# Interface edits in a minibinder against a beta-hexosaminidase PA14 domain

The target was the PA14 domain of beta-hexosaminidase from *Porphyromonas gingivalis*.

Target sequence: APKPGLTIRTAYGDLYDVPDLQQVASWEVGTVSSLEEIMHGKEKITSPEVLERRVVEATGYVLIPEDGVYEFSTENNEFWIDNVKLIDNVGEVKKFSRRNSSRALQKGYHPIKTIWVGAIQGGWPTYWNYSRVMIRLKGEEK

Starting minibinder: GIDYKKILSDFPFDEREIELAAEYLRLREEYIEKGGKSQELFKQILEAFDAFMEHREKRLEKEYAAEGFSSLGKFSEDAPLTVEDYLANN

In silico complex, binder last:
Amino acid sequence: APKPGLTIRTAYGDLYDVPDLQQVASWEVGTVSSLEEIMHGKEKITSPEVLERRVVEATGYVLIPEDGVYEFSTENNEFWIDNVKLIDNVGEVKKFSRRNSSRALQKGYHPIKTIWVGAIQGGWPTYWNYSRVMIRLKGEEK
Amino acid sequence: GIDYKKILSDFPFDEREIELAAEYLRLREEYIEKGGKSQELFKQILEAFDAFMEHREKRLEKEYAAEGFSSLGKFSEDAPLTVEDYLANN
Repeated sequence: APKPGLTIRTAYGDLYDVPDLQQVASWEVGTVSSLEEIMHGKEKITSPEVLERRVVEATGYVLIPEDGVYEFSTENNEFWIDNVKLIDNVGEVKKFSRRNSSRALQKGYHPIKTIWVGAIQGGWPTYWNYSRVMIRLKGEEK
Repeated sequence: GIDYKKILSDFPFDEREIELAAEYLRLREEYIEKGGKSQELFKQILEAFDAFMEHREKRLEKEYAAEGFSSLGKFSEDAPLTVEDYLANN
């Protein structure tokens, strides 16, 4: 049976950018109720001398409460809505760079996906990633 | 030694975050030098990590709020994040 929340899949490796996801040999699959559950700053550090990195893909649907033009903002490597890559931070030189993008959306459920690469423990703070996708209603489309 | 603050100044951190990250890095260096077994240093490393992340999370939260953004989870108090969760409640 389907579970509530976002479906996540995670792969580990010496990753500094989003890899070719079709070449990933195995995934750990799970579900979270929100992106905050898998943000680096909320995970327990057990081995601060060890740098572990991962790519995480989170998928689900978001309910848009009314027609309008919406703006999204994220530091994640990718954000997709309606199967269109709306935000692409792949290859950014500095981590924590925000990018914003807008899209007219109709009321109802929309499929979303976000992808990020980051450390899960240890290392330098510049490897820590903070998974967050922000949204605001900018206005109505005519 | 390594000038952590100079290196960190190239990243989008404010002054307090640079201080906390540098403290984390100095503590981590000492922890590793002493064999990676000190429970006292490990606790201090976790405290510095938590302080950095808390400060940055609060700063970004304030910045996003001033711009009128909400997180996807909080934006949809009237519009849940997942289809399955919404359908279970309606």

All structures and binding outcomes were computed predictions, not measurements.

## 1. A51E, S71E, D85E

Together, A51E, S71E and D85E were expected to strengthen binding slightly over the starting design, and were carried forward. Binder loop residue Glu71 still touched target Met134 and added a salt bridge to Arg132, perhaps outweighing repulsion from nearby Glu36. In the binder's helices, Glu85 reached target Lys3, while Glu51 made no lasting contact.

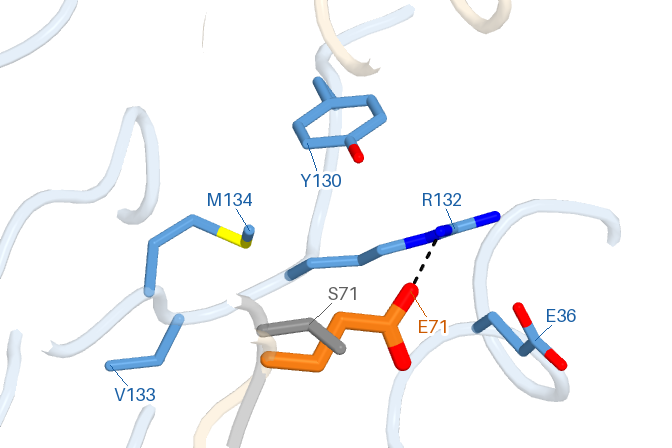
S71E is shown near target Glu36, Arg132 and Met134, with the old side chain gray, the new one orange and target residues blue. Each close-up shows one of several predicted models, with close polar atoms joined by dashes; the text follows the consensus of the predictions, so the two can differ.

## 2. I7L, L72V, L87E

Modeling suggested that, upon I7L, L72V and L87E, the binder roughly retained its affinity; the variant was not kept. In the binder loop, the smaller Val72 lost target Phe72, Phe79 and Ile112 but preserved the backbone hydrogen bond to Val133. Binder position 7 lost target Trp124, and position 87 remained uninvolved.

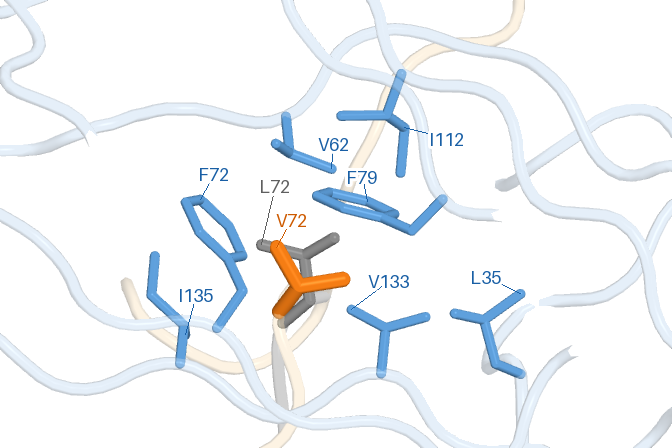
L72V is shown with target Val62, Phe72, Val133 and Ile135.

## 3. F52M, L72I, K74N

After F52M, L72I and K74N, predicted affinity about matched that of the best design so far, which stayed in place. Binder Met52 lay against target Trp128 as phenylalanine had, and binder Ile72 preserved much of the hydrophobic packing. With the pose shifted, binder Asn74 traded a salt bridge to target Glu36 for a backbone hydrogen bond to Leu63.

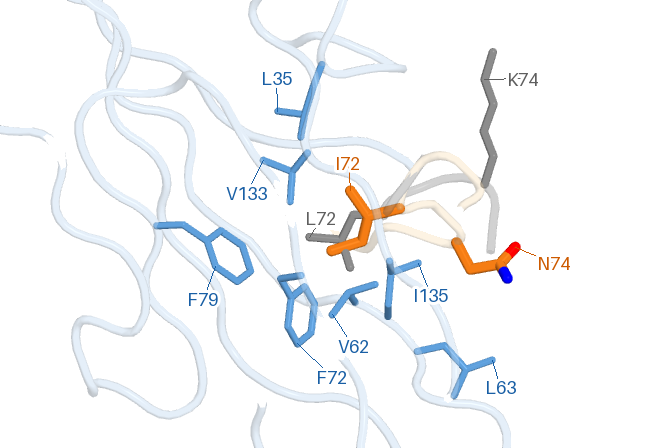
L72I and K74N are shown with target Val62, Leu63 and Val133.

## 4. F49R, L72I, K74V

The edits F49R, L72I and K74V were expected to leave binding about unchanged and were not adopted. On helix 3, binder Arg49 kept target Trp128 but replaced packing against Ile120 and Gln121 with a hydrogen bond to the Ile120 backbone. The binder shifted, its Ile72 remaining among hydrophobic residues while its Val74 met target Gly5 and Leu6 instead of Glu36.

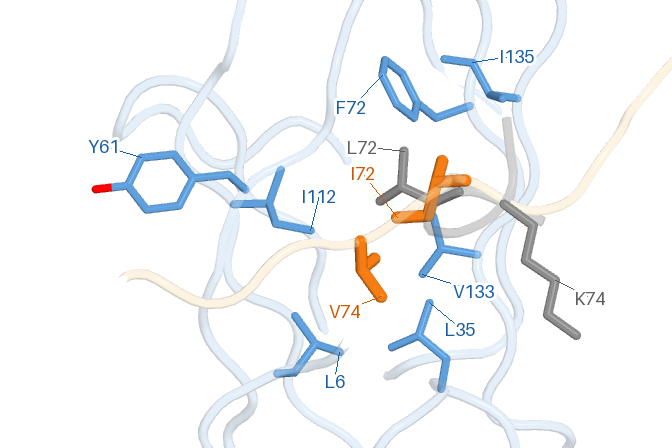
L72I and K74V are shown with target Leu6, Leu35 and Val133.

## 5. Y24V, Y64D, E71M

Modeling suggested that, upon Y24V, Y64D and E71M, the binder lost affinity, so the edits were dropped. Binder Val24 lacked tyrosine's hydrogen bond to target Gly123, and binder Met71 could not form a salt bridge with target Arg132. Binder Asp64 paired with target Arg98 and Arg132 but lost Ser73 and Tyr130. The new salt bridges apparently could not offset the combined losses.

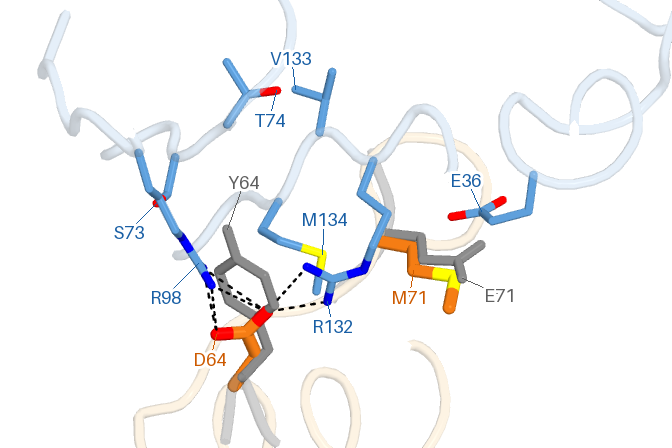
Y64D and E71M are shown with target Ser73, Arg98 and Arg132.

## 6. P12G, K74Y, F75N

After P12G, K74Y and F75N, the variant showed a predicted loss in affinity and was set aside. Binder Phe75 had rested on target Pro65, Tyr70 and Ile135; in a shifted pose, the polar asparagine lay against Pro2, Tyr61 and Tyr109. All three loop residues gained backbone hydrogen bonds, seemingly too little to repay the lost packing and binder Lys74's salt bridge.

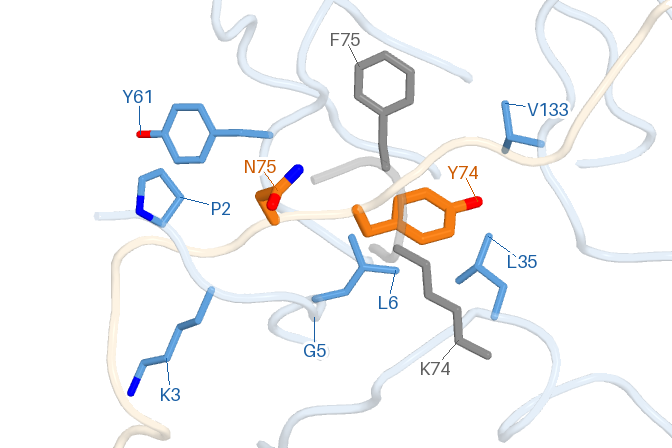
F75N and K74Y are shown near target Gly5, Leu6 and Tyr61, with the old binder superposed on the new pose.

## 7. F49H, H55Y, L72V, F75I

The combination of F49H, H55Y, L72V and F75I was expected to strengthen binding and became the best design so far. As the pose shifted, binder His49 exchanged target Ile120, Gln121 and Trp128 for Tyr127, which also hydrogen-bonded to binder Tyr24. The binder's Ile75 moved to target Pro4, its Val72 kept the backbone pairing, and its Tyr55 made no stable contact. The new arrangement around target Tyr127 may have helped, though no edit was isolated.

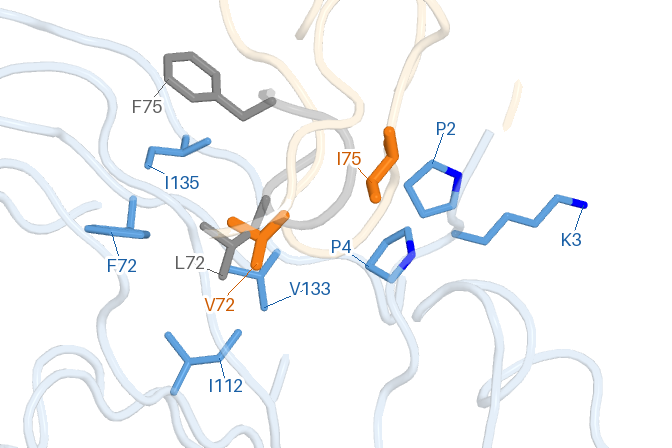
L72V and F75I are shown with target Pro4, Phe72, Val133 and Ile135.

## 8. I7L, R26E, I32E, L87E

Modeling suggested that, upon I7L, R26E, I32E and L87E, the binder gained affinity, and all four were carried forward. On helix 1, binder Leu7 touched target Trp124 as isoleucine had, while the three glutamate positions remained without steady partners. Binder Arg28 gained a hydrogen bond to target Tyr127, but the edited residues' own contacts did not explain the result.

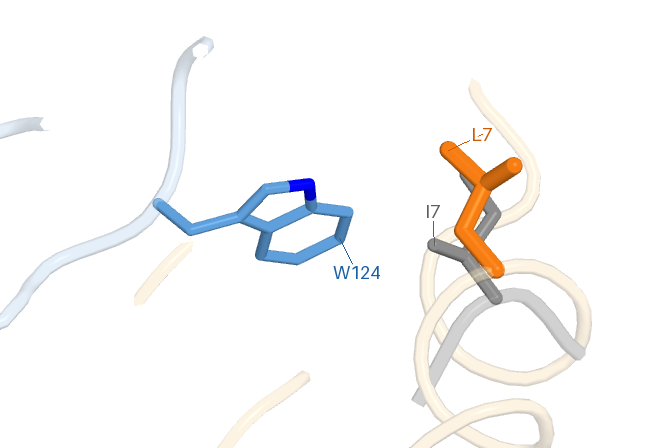
I7L is shown with target Trp124.

## 9. L7P, P12N, K34A, I75F

After L7P, P12N, K34A and I75F, predicted affinity fell far below that of the best design so far, which was retained. Binder Pro7 lost target Trp124 and, lacking a backbone amide hydrogen, may have disturbed helix 1. Binder Asn12 exchanged packing on target Phe96 for hydrogen bonds to the Lys95 and Phe96 backbone. Binder position 34 stayed uninvolved, and either residue at 75 now touched target Pro65, Tyr70 and Ile135.

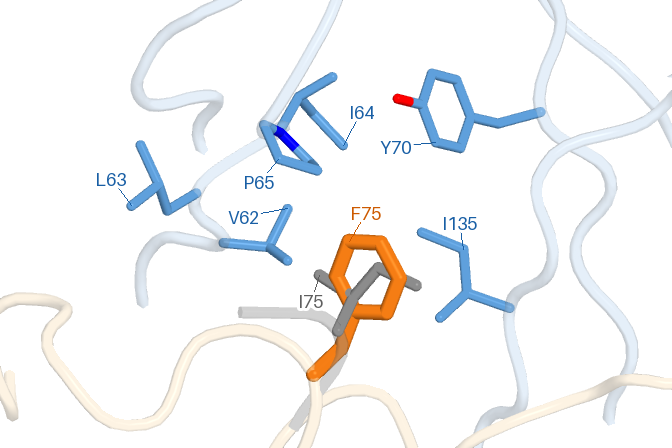
I75F is shown with target Pro65, Tyr70 and Ile135.

## 10. L7I, F13Y, S70F

Together, L7I, F13Y and S70F were expected to weaken binding greatly and were discarded. Binder positions 7 and 70 kept their contacts, but binder Tyr13 left target Phe96 and Trp128 for Pro125 and a hydrogen bond to the Thr126 backbone. The pose shifted and binder Phe11 also changed partners, so the added hydroxyl may have displaced this loop.

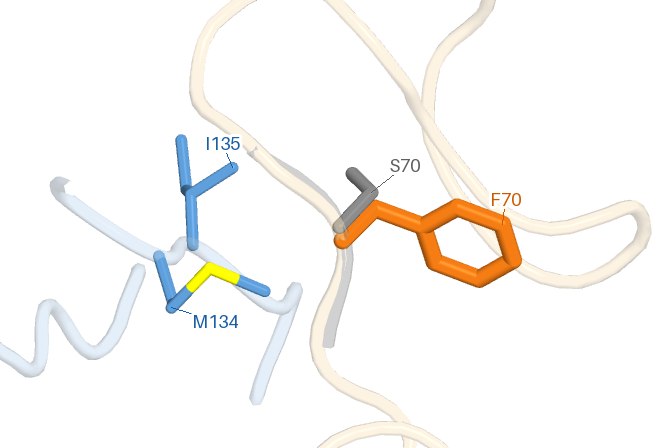
S70F is shown with target Met134 and Ile135.

## 11. S76H, P80D, T82Q, E85V

Modeling suggested that, upon S76H, P80D, T82Q and E85V, the binder kept similar affinity; these edits were not adopted. Binder positions 76 and 80 lost their contacts, and position 82 remained marginal. In the shifted pose, binder Val85 left target Lys3 and took over binder Pro80's contacts with target Gly5, Leu6 and Val62, plausibly compensating.

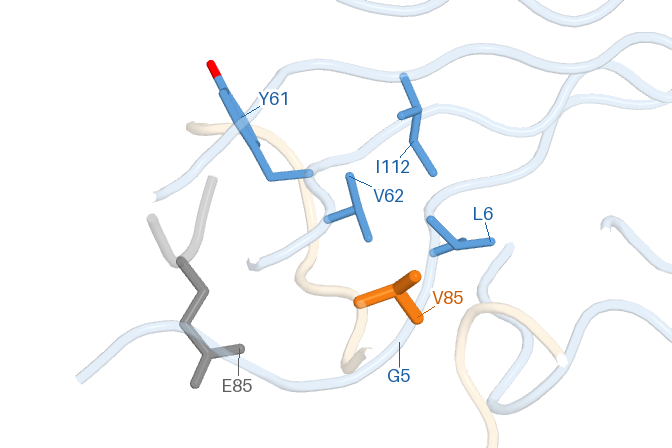
E85V is shown near target Gly5, Leu6 and Val62, with the old binder superposed on the new pose.

## 12. R28E, R56V, Y64W

After R28E, R56V and Y64W, the variant showed a large predicted loss in affinity and was rejected. Replacing binder Arg28 and Arg56, on helices 2 and 3, removed salt bridges to target Glu52 and Glu75 and hydrogen bonds to Tyr127, Phe96 and Trp128. Binder Trp64 preserved most of tyrosine's contacts, making the lost arginines the likelier cause.

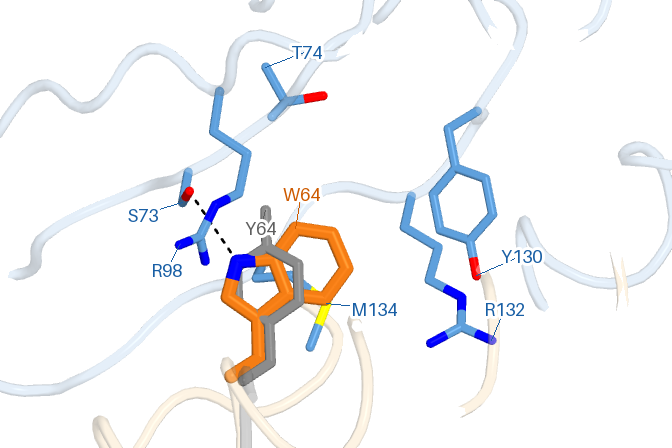
Y64W is shown with target Ser73, Arg98, Tyr130 and Met134.

## 13. F13L, A21I, M53D

The edits F13L, A21I and M53D were expected to weaken binding sharply and were not kept. All three binder positions lost target Trp128. Binder Leu13 and Ile21 touched target Phe96, while binder Asp53 left target Met39 and formed a salt bridge with Lys42. Stripping hydrophobic cover from the tryptophan was probably costly.

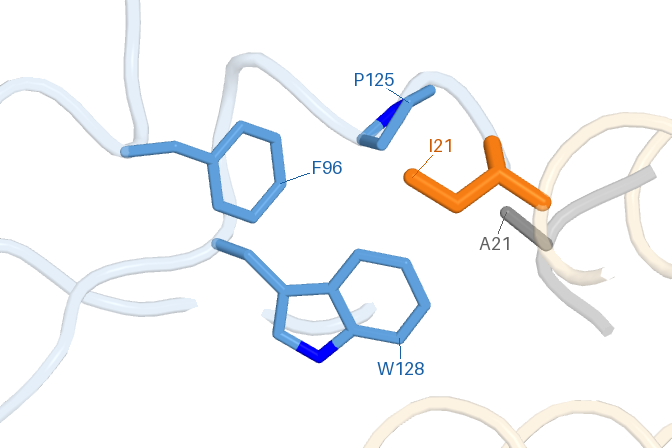
A21I is shown with target Phe96, Pro125 and Trp128.

## 14. F11Y, H49K, V72I, E85V

Modeling suggested that, upon F11Y, H49K, V72I and E85V, the binder lost affinity, leaving the best design so far unchanged. Binder Tyr11 and Lys49 gained hydrogen bonds to target Trp124 and Tyr127 but lost Lys95 and Leu51, respectively. Binder Ile72 kept its backbone pairing, and binder Val85 again reached target Gly5. The shifted pose also separated binder Tyr24 from its hydrogen-bond partner, target Tyr127, possibly contributing.

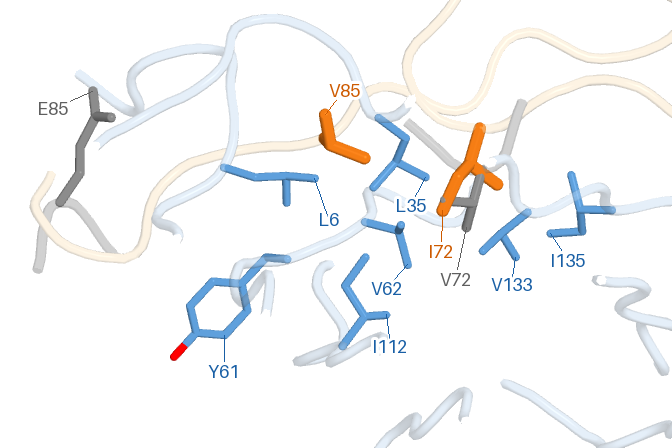
V72I and E85V are shown with target Leu6, Val62 and Val133.

## 15. L8V, Y24I, F42L, V72L

After L8V, Y24I, F42L and V72L, the variant was predicted to show much lower affinity and was dropped. Binder Ile24 lost both packing and hydrogen bonding with target Tyr127, and binder Leu42 lost target Thr46 and Pro48 as the pose shifted. Binder Val8 and Leu72 kept their partners, pointing tentatively to the two missing aromatic rings.

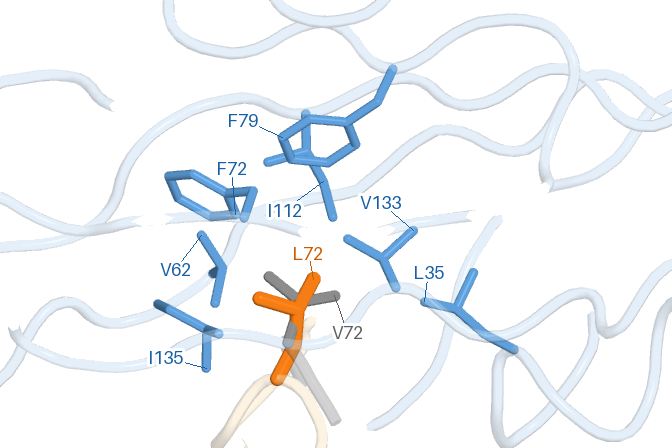
V72L is shown with target Val62, Phe72, Val133 and Ile135.

## Final design and target preferences

Variant 8, which included the edits of variants 1 and 7, was the best overall. It was predicted to bind far better than the starting design, with a confidently modeled interface.

Final sequence: GIDYKKLLSDFPFDEREIELAAEYLELREEYEEKGGKSQELFKQILEAHDEFMEYREKRLEKEYAAEGFSEVGKISEDAPLTVEEYEANN

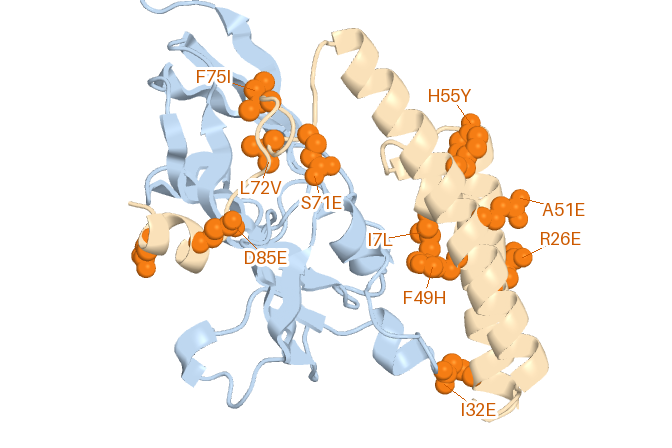
The final complex is shown with the target pale blue, the binder pale orange and side chains that differ from the start as orange spheres.

Because edits came in groups, preferences at single positions remained inferences. The predictions favored hydrophobic cover for target Phe96, Trp124 and Trp128, supplied by binder Leu7, Phe11, Phe13, Ala21 and Met53. They also favored binder Tyr24 and His49 around target Tyr127, binder Phe42 against target Pro48, and binder Tyr64 beside target Ser73. Complementary charges completed the site, with binder Arg28, Arg56 and Glu71 facing target Glu52, Glu75 and Arg132, respectively.

Binder position 72 accepted valine, leucine or isoleucine while pairing with the target Val133 backbone, and position 75 appeared to suit a hydrophobic side chain. The predictions disfavored variants that put proline in helix 1, added hydroxyls at binder positions 11 or 13, removed the paired arginines, or traded aromatic and hydrophobic packing for new polar contacts.